Student: The target is a DUF3310 domain-containing protein from Coriobacteriales.

Target sequence: MDQSVDKEIHEPSRVSHPIHYAGDGKVECMDALRSMMAPIKDNLSGTVAYWWGCAFKYLWRWYLKNGLEDLLKARQCLDYLIEDYTSKADHESRG

Starting minibinder: MTPAERRIKREYEAALIRISDKKLDLTAETLIALEKARARLARDPGDEEARREIERLEARYGRDTDRFKARYRAAKREFKARMRREAAQ

Predicted structure:
């Protein structure tokens, strides 16, 4: 059963899209994340994209997957994002 | 910025991400336990076991997060050194 999927497996998933990322089946978590970042894609640093994306994914899935744990992880990702932002602001203000 | 300098910057960003991911993985269980203990104490302010648990967990969180500060500094030093070597080319 899972072996028949190997012939058509895409890199991000070997079996199927997880239900906790499926949304309404029309707009999935990755679609929404791409749309959210699209207007500033060319100016997006790797660290900002990663922590913003992680926070978004944890908030997307928390109710269906890990509950409180995912809420706390999302909060930590936002803290990392804020730290990145304020570090750049601190350097600019000192300069 | 040259292609080599852009590569060095991307690798530095990847290093920062790996450090922060490990920090999140290490501290997630502590943060969950803290929220639960804080909820116990809010329901019963006289719960001395919850109070001691919060103290232990906050100390653990501080120790764990402090260790990552050195990793961030080391990554930044390596990044600066690589950029200096590249600029000297």
């Amino acid at each position: 059963m899972d072996q028949s999927v190997d012939k058509e497996i895409h890199e991000p998933s070997r079996v199927s899209h997880p239900i906790h990322y499926a949304g309404d089946g029309k707009v999935e978590c990755m679609d929404a994340l791409r749309s959210m970042m699209a207007p500033i894609k060319d100016n997006l640093s790797g660290t900002v994209a990663y922590w913003w994306g992680c926070a978004f994914k944890y908030l997307w899935r928390w109710y269906l997957k890990n509950g409180l744990e995912d809420l706390l992880k999302a909060r930590q990702c936002l803290d990392y994002l804020i730290e990145d932002y304020t570090s750049k602001a601190d350097h600019e203000s000192r300069g | 910025m040259t292609p080599a300098e852009r590569r060095i910057k991307r690798e530095y960003e990847a290093a920062l991400i790996r450090i922060s991911d490990k920090k999140l993985d290490l501290t997630a269980e502590t943060l969950i336990a803290l929220e639960k203990a804080r909820a116990r104490l809010a329901r019963d302010p006289g719960d001395e076991e919850a109070r001691r648990e919060i103290e232990r967990l906050e100390a653990r969180y501080g120790r764990d997060t402090d260790r990552f500060k050195a990793r961030y500094r080391a990554a930044k030093r390596e990044f600066k050194a690589r950029m200096r070597r590249e600029a000297a080319q």

Tutor: Every structure and effect on binding here comes from computation, not experiment.

Student: What does the binder change E13Y do in round one?

Tutor: It makes the design far less likely to bind, by the model. Binder E13, in helix 1, hydrogen-bonds to the backbone of target G46 and rests against target T47. With tyrosine, no reliable bound arrangement emerges. The bulky ring may be unable to reproduce that polar contact.

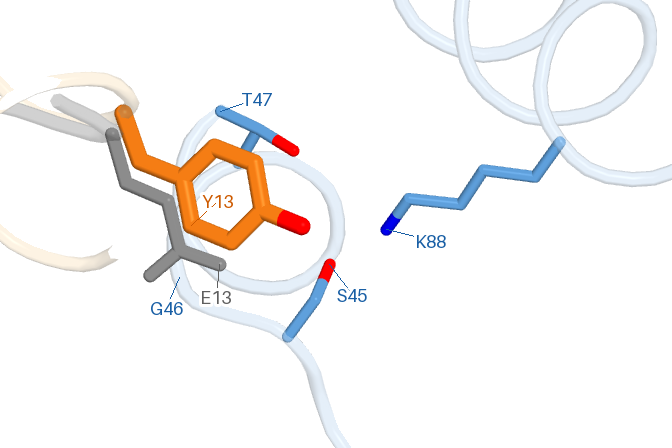
E13Y near target G46 and T47, with the old side chain gray, the new one orange and target residues blue. Dashes in these pictures mark polar contacts in a single prediction; the text counts only contacts that most of the models share.

Student: How about I32V?

Tutor: That is predicted to be beneficial, and it becomes the parent. Valine, one carbon smaller, keeps isoleucine's helix 1 contacts with target E69 and L72, while binder E35 gains one with target L68. Perhaps the shorter side chain lets the surfaces settle closer.

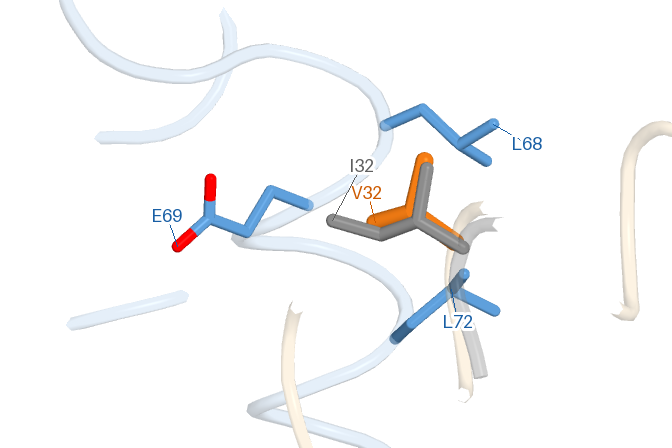
I32V beside target L68, E69 and L72.

Student: And K80Y, in the binder's helix 2?

Tutor: It is predicted to be neutral, so the parent stays. Neither lysine nor tyrosine makes a lasting target contact there.

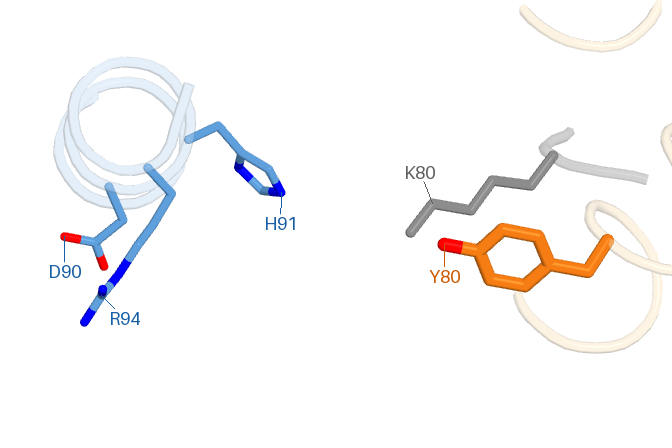
K80Y with target D90, H91 and R94.

Student: What happens with K23H?

Tutor: It gives a far better predicted binder and is carried forward. Lysine, in helix 1, only leans on target Y80; histidine also hydrogen-bonds to it. The pose shifts, and binder L24 trades target K73 for W51 and C77, while binder E35 leaves target L68. A compact ring that offers both a surface and a polar partner plausibly suits tyrosine better than a flexible chain does.

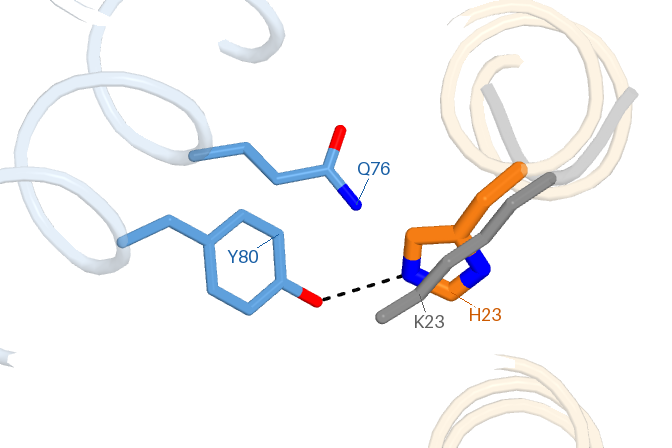
K23H near target Q76 and Y80, with the old binder laid onto the new pose.

Student: What about L16S?

Tutor: The model finds it much less likely to bind. Both residues only graze target T47, so direct contacts explain little. The pose moves, though, and binder S20 and D21 lose contacts with target Y50. Leucine may support the position of helix 1 in a way that small, polar serine cannot.

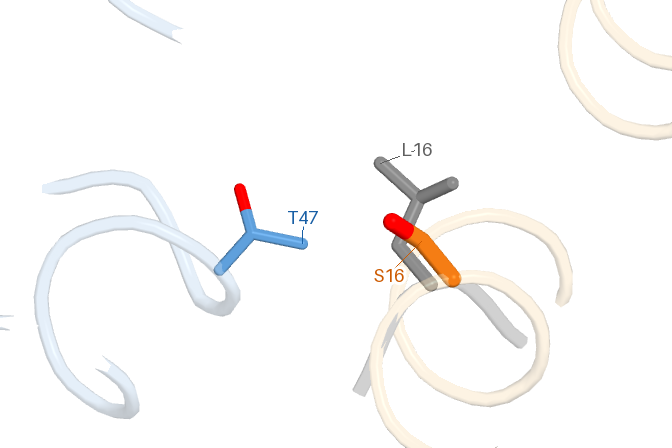
L16S beside target T47, with the old binder laid onto the new pose.

Student: How does D21A fare?

Tutor: Predicted binding is about unchanged. Binder D21 hydrogen-bonds to target Y50 through both side chain and backbone, whereas alanine hardly reaches it. Those bonds appear dispensable, perhaps because water serves aspartate about as well.

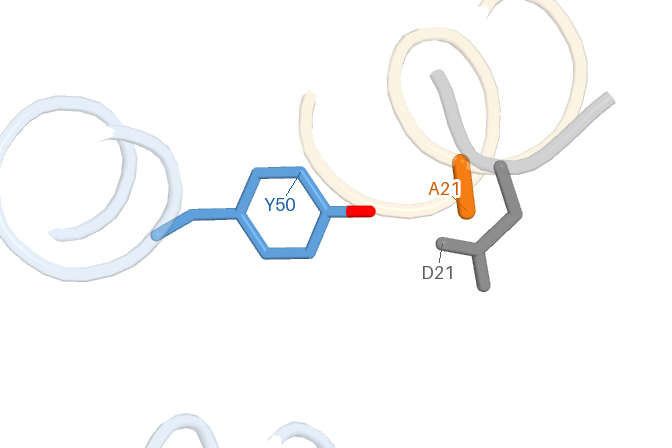
D21A beside target Y50.

Student: And R10T?

Tutor: It is neutral in the prediction. This helix 1 position has no persistent target contact with either side chain.

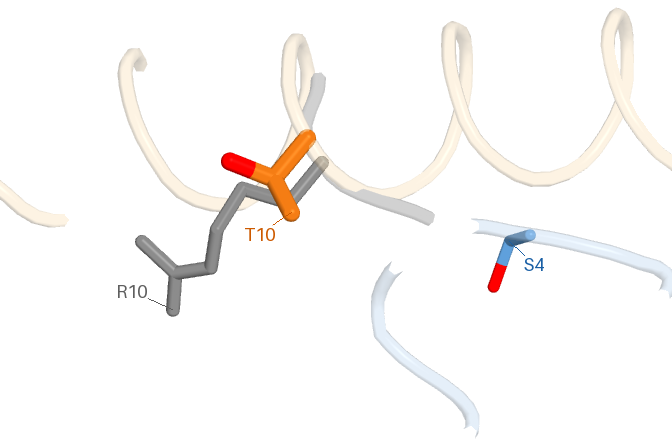
R10T with target S4.

Student: What comes of D21Y+Y61W?

Tutor: The pair makes a poorer predicted binder. Binder Y21 gives up the bonds to target Y50 and only brushes Y50 and W51. In helix 2, tryptophan lacks the hydroxyl of binder Y61, and the hydrogen bond to target Q76 disappears. The pose also shifts. Since D21A is tolerated, losing aspartate alone is an unlikely explanation, but either new ring could be responsible.

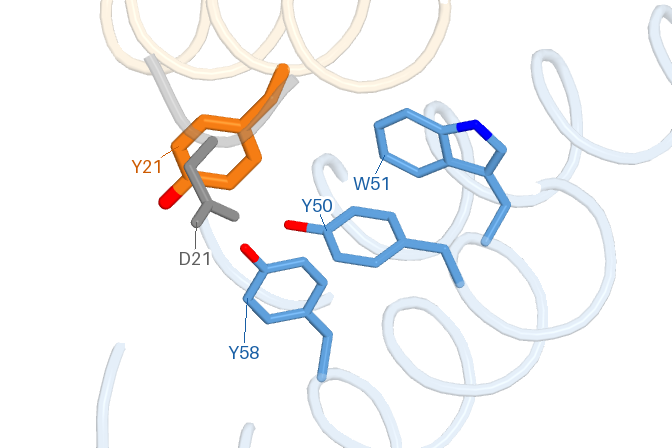
D21Y near target Y50, W51 and Y58.

Student: What about D25E+T27N, both in helix 1?

Tutor: Together they are predicted to be neutral. Binder position 25 loses a marginal contact with target K73, and position 27 exchanges a hydrogen bond to target Q76 for a faint touch. Neither contact seems essential.

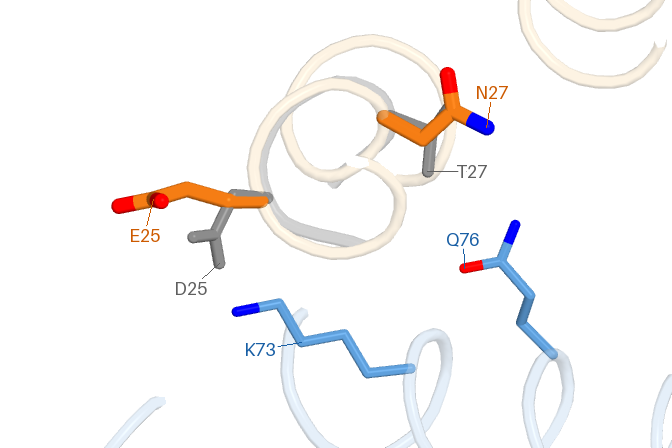
D25E and T27N near target K73 and Q76.

Student: How does S20V turn out?

Tutor: It is predicted to be strongly deleterious. Binder S20 nestles against target Y50 and W51, and with valine the model finds no dependable pose. A branched side chain probably needs more room than those rings leave.

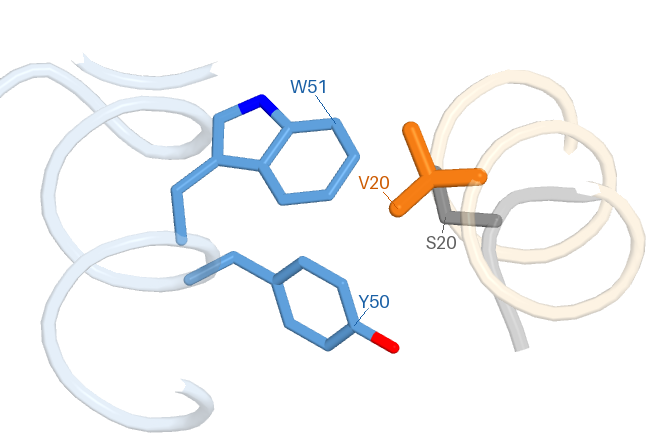
S20V beside target Y50 and W51.

Student: And S20G+Y72K?

Tutor: This design is more likely to bind, by the model, and becomes the parent. Binder G20 gives up serine's contacts and forms a backbone hydrogen bond to target Y80. In helix 2, binder Y72 only skims target T47 and W51, while K72 makes a salt bridge with target E83. Binder L24 now meets target Y58 and K73 instead of W51, and binder T27 loses its bond to target Q76. A closer fit and charge pairing could both help, but this round cannot separate them.

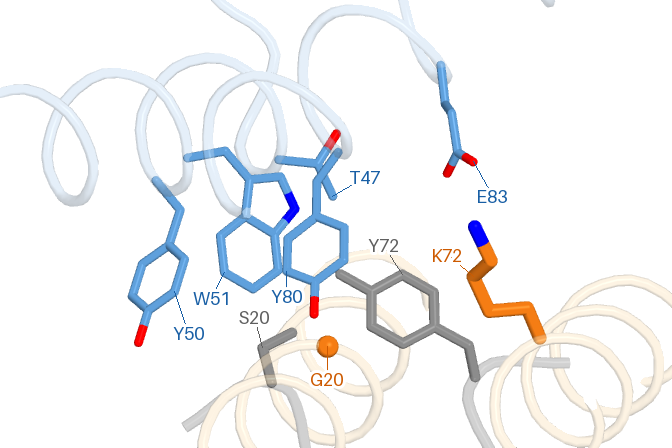
S20G and Y72K with target Y50, W51, Y80 and E83.

Student: What does F68R do?

Tutor: The predicted effect is neutral, so the parent keeps phenylalanine. Arginine preserves this helix 2 contact with target Y80 and adds a salt bridge to target E83, while binder K72 gains one with target D84. Extra salt bridges need not help, possibly because pairing charges means stripping water from them.

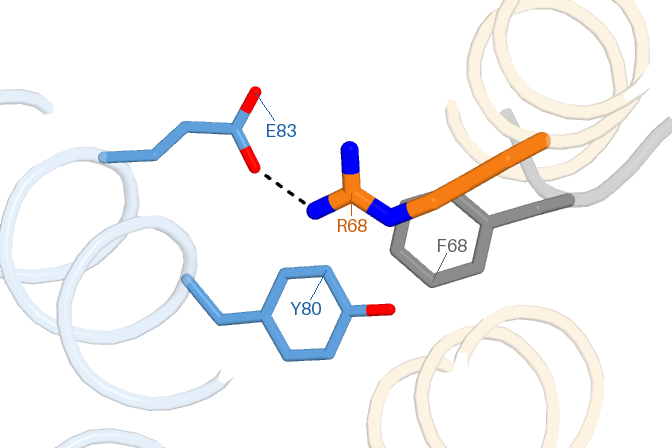
F68R near target Y80 and E83.

Student: And L24I+F68R?

Tutor: The design is about as likely to bind as the parent, by the model. Binder R68 behaves as before. Isoleucine keeps leucine's contacts with target K73, Q76 and Y80, but loses target Y58 and the backbone bond to Y80. With F68R neutral alone, position 24 appears to tolerate the different shape.

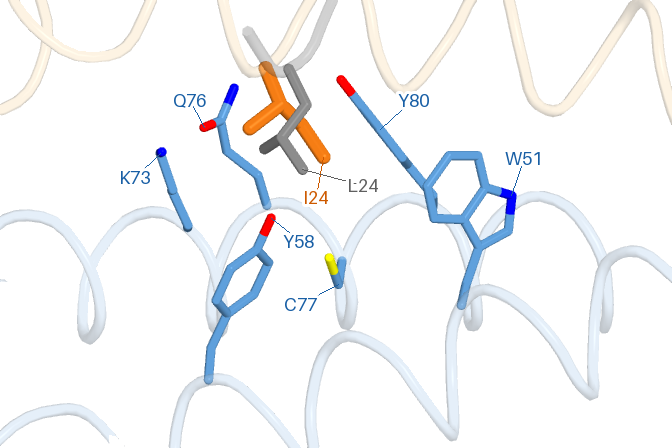
L24I among target Y58, K73, Q76 and Y80.

Student: What about I17E+L24Q?

Tutor: It is neither a better nor a poorer predicted binder. Glutamate at binder position 17 lies against target Y50, as isoleucine does. Binder Q24 loses the side-chain contact with target Y80 but adds hydrogen bonds to target Y58, Q76 and the K73 backbone. These may compensate for the lost hydrophobic surface.

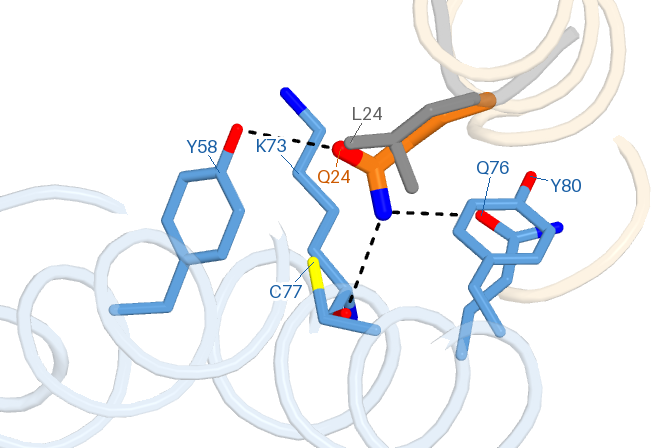
L24Q among target Y58, K73, Q76 and Y80.

Student: How does T27Y do?

Tutor: It is predicted to be deleterious. Both residues make only glancing contact with target Q76. Elsewhere, binder V32 loses target L72 and binder Y61 loses its bond to target Q76, although binder D25 gains a salt bridge with target K73. Since asparagine is tolerated here alongside D25E, the ring's bulk may be disturbing its neighbors.

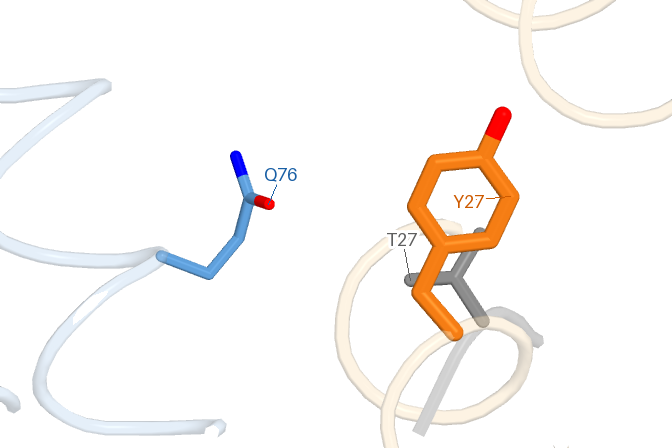
T27Y beside target Q76.

Student: And K69R?

Tutor: It leaves predicted binding about where it was. Both are positively charged, and neither holds a target contact from this helix 2 position.

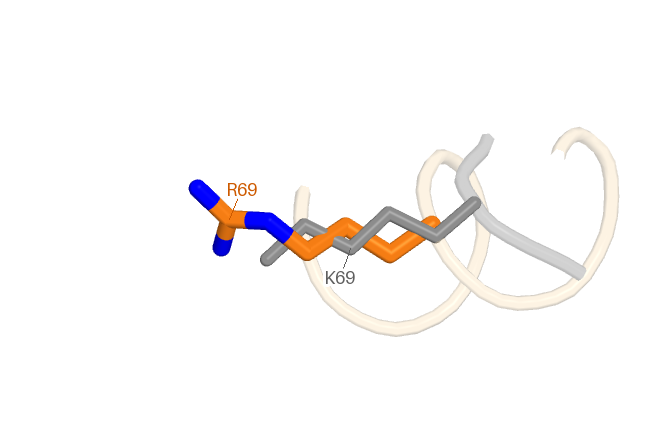
K69R, with no target residue close enough to be drawn.

Student: Which design comes out best overall?

Tutor: The one carrying I32V+K23H+S20G+Y72K. It is a far better predicted binder than the start, with a confidently modelled interface.

Final sequence: MTPAERRIKREYEAALIRIGDKHLDLTAETLVALEKARARLARDPGDEEARREIERLEARYGRDTDRFKARKRAAKREFKARMRREAAQ

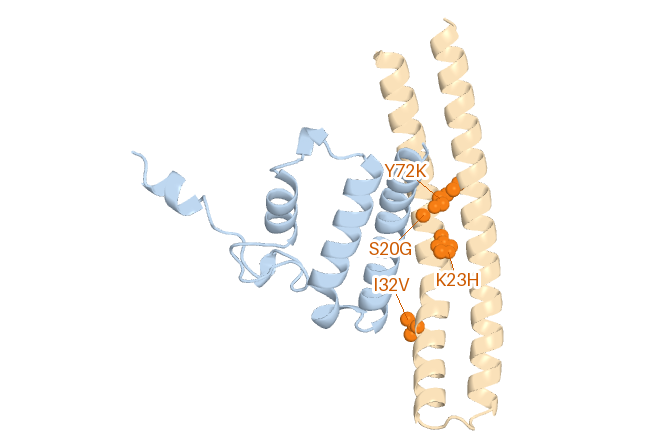
The final complex, with the target pale blue, the binder pale orange and side chains that differ from the start as orange spheres.

Student: So what does this target want from a binder?

Tutor: The predictions favor a closely fitting helix 1, with glutamate at binder position 13 by target G46 and T47, leucine at 16, a tiny residue at 20 and histidine at 23 against target Y80. Binder position 24 fills the space by target K73 and Q76 and seems to accept leucine, isoleucine or glutamine. Valine is preferred to isoleucine at 32, against target E69 and L72.

From helix 2, binder Y61 bonds to target Q76, phenylalanine or arginine at 68 covers target Y80, and K72 pairs with target E83, though its benefit is seen only together with G20.

The model disfavors tyrosine at binder positions 13 and 27, serine at 16, valine at 20 and the combination D21Y+Y61W. Changes at binder positions 10, 69 and 80, which lack lasting target contacts, bring no predicted gain.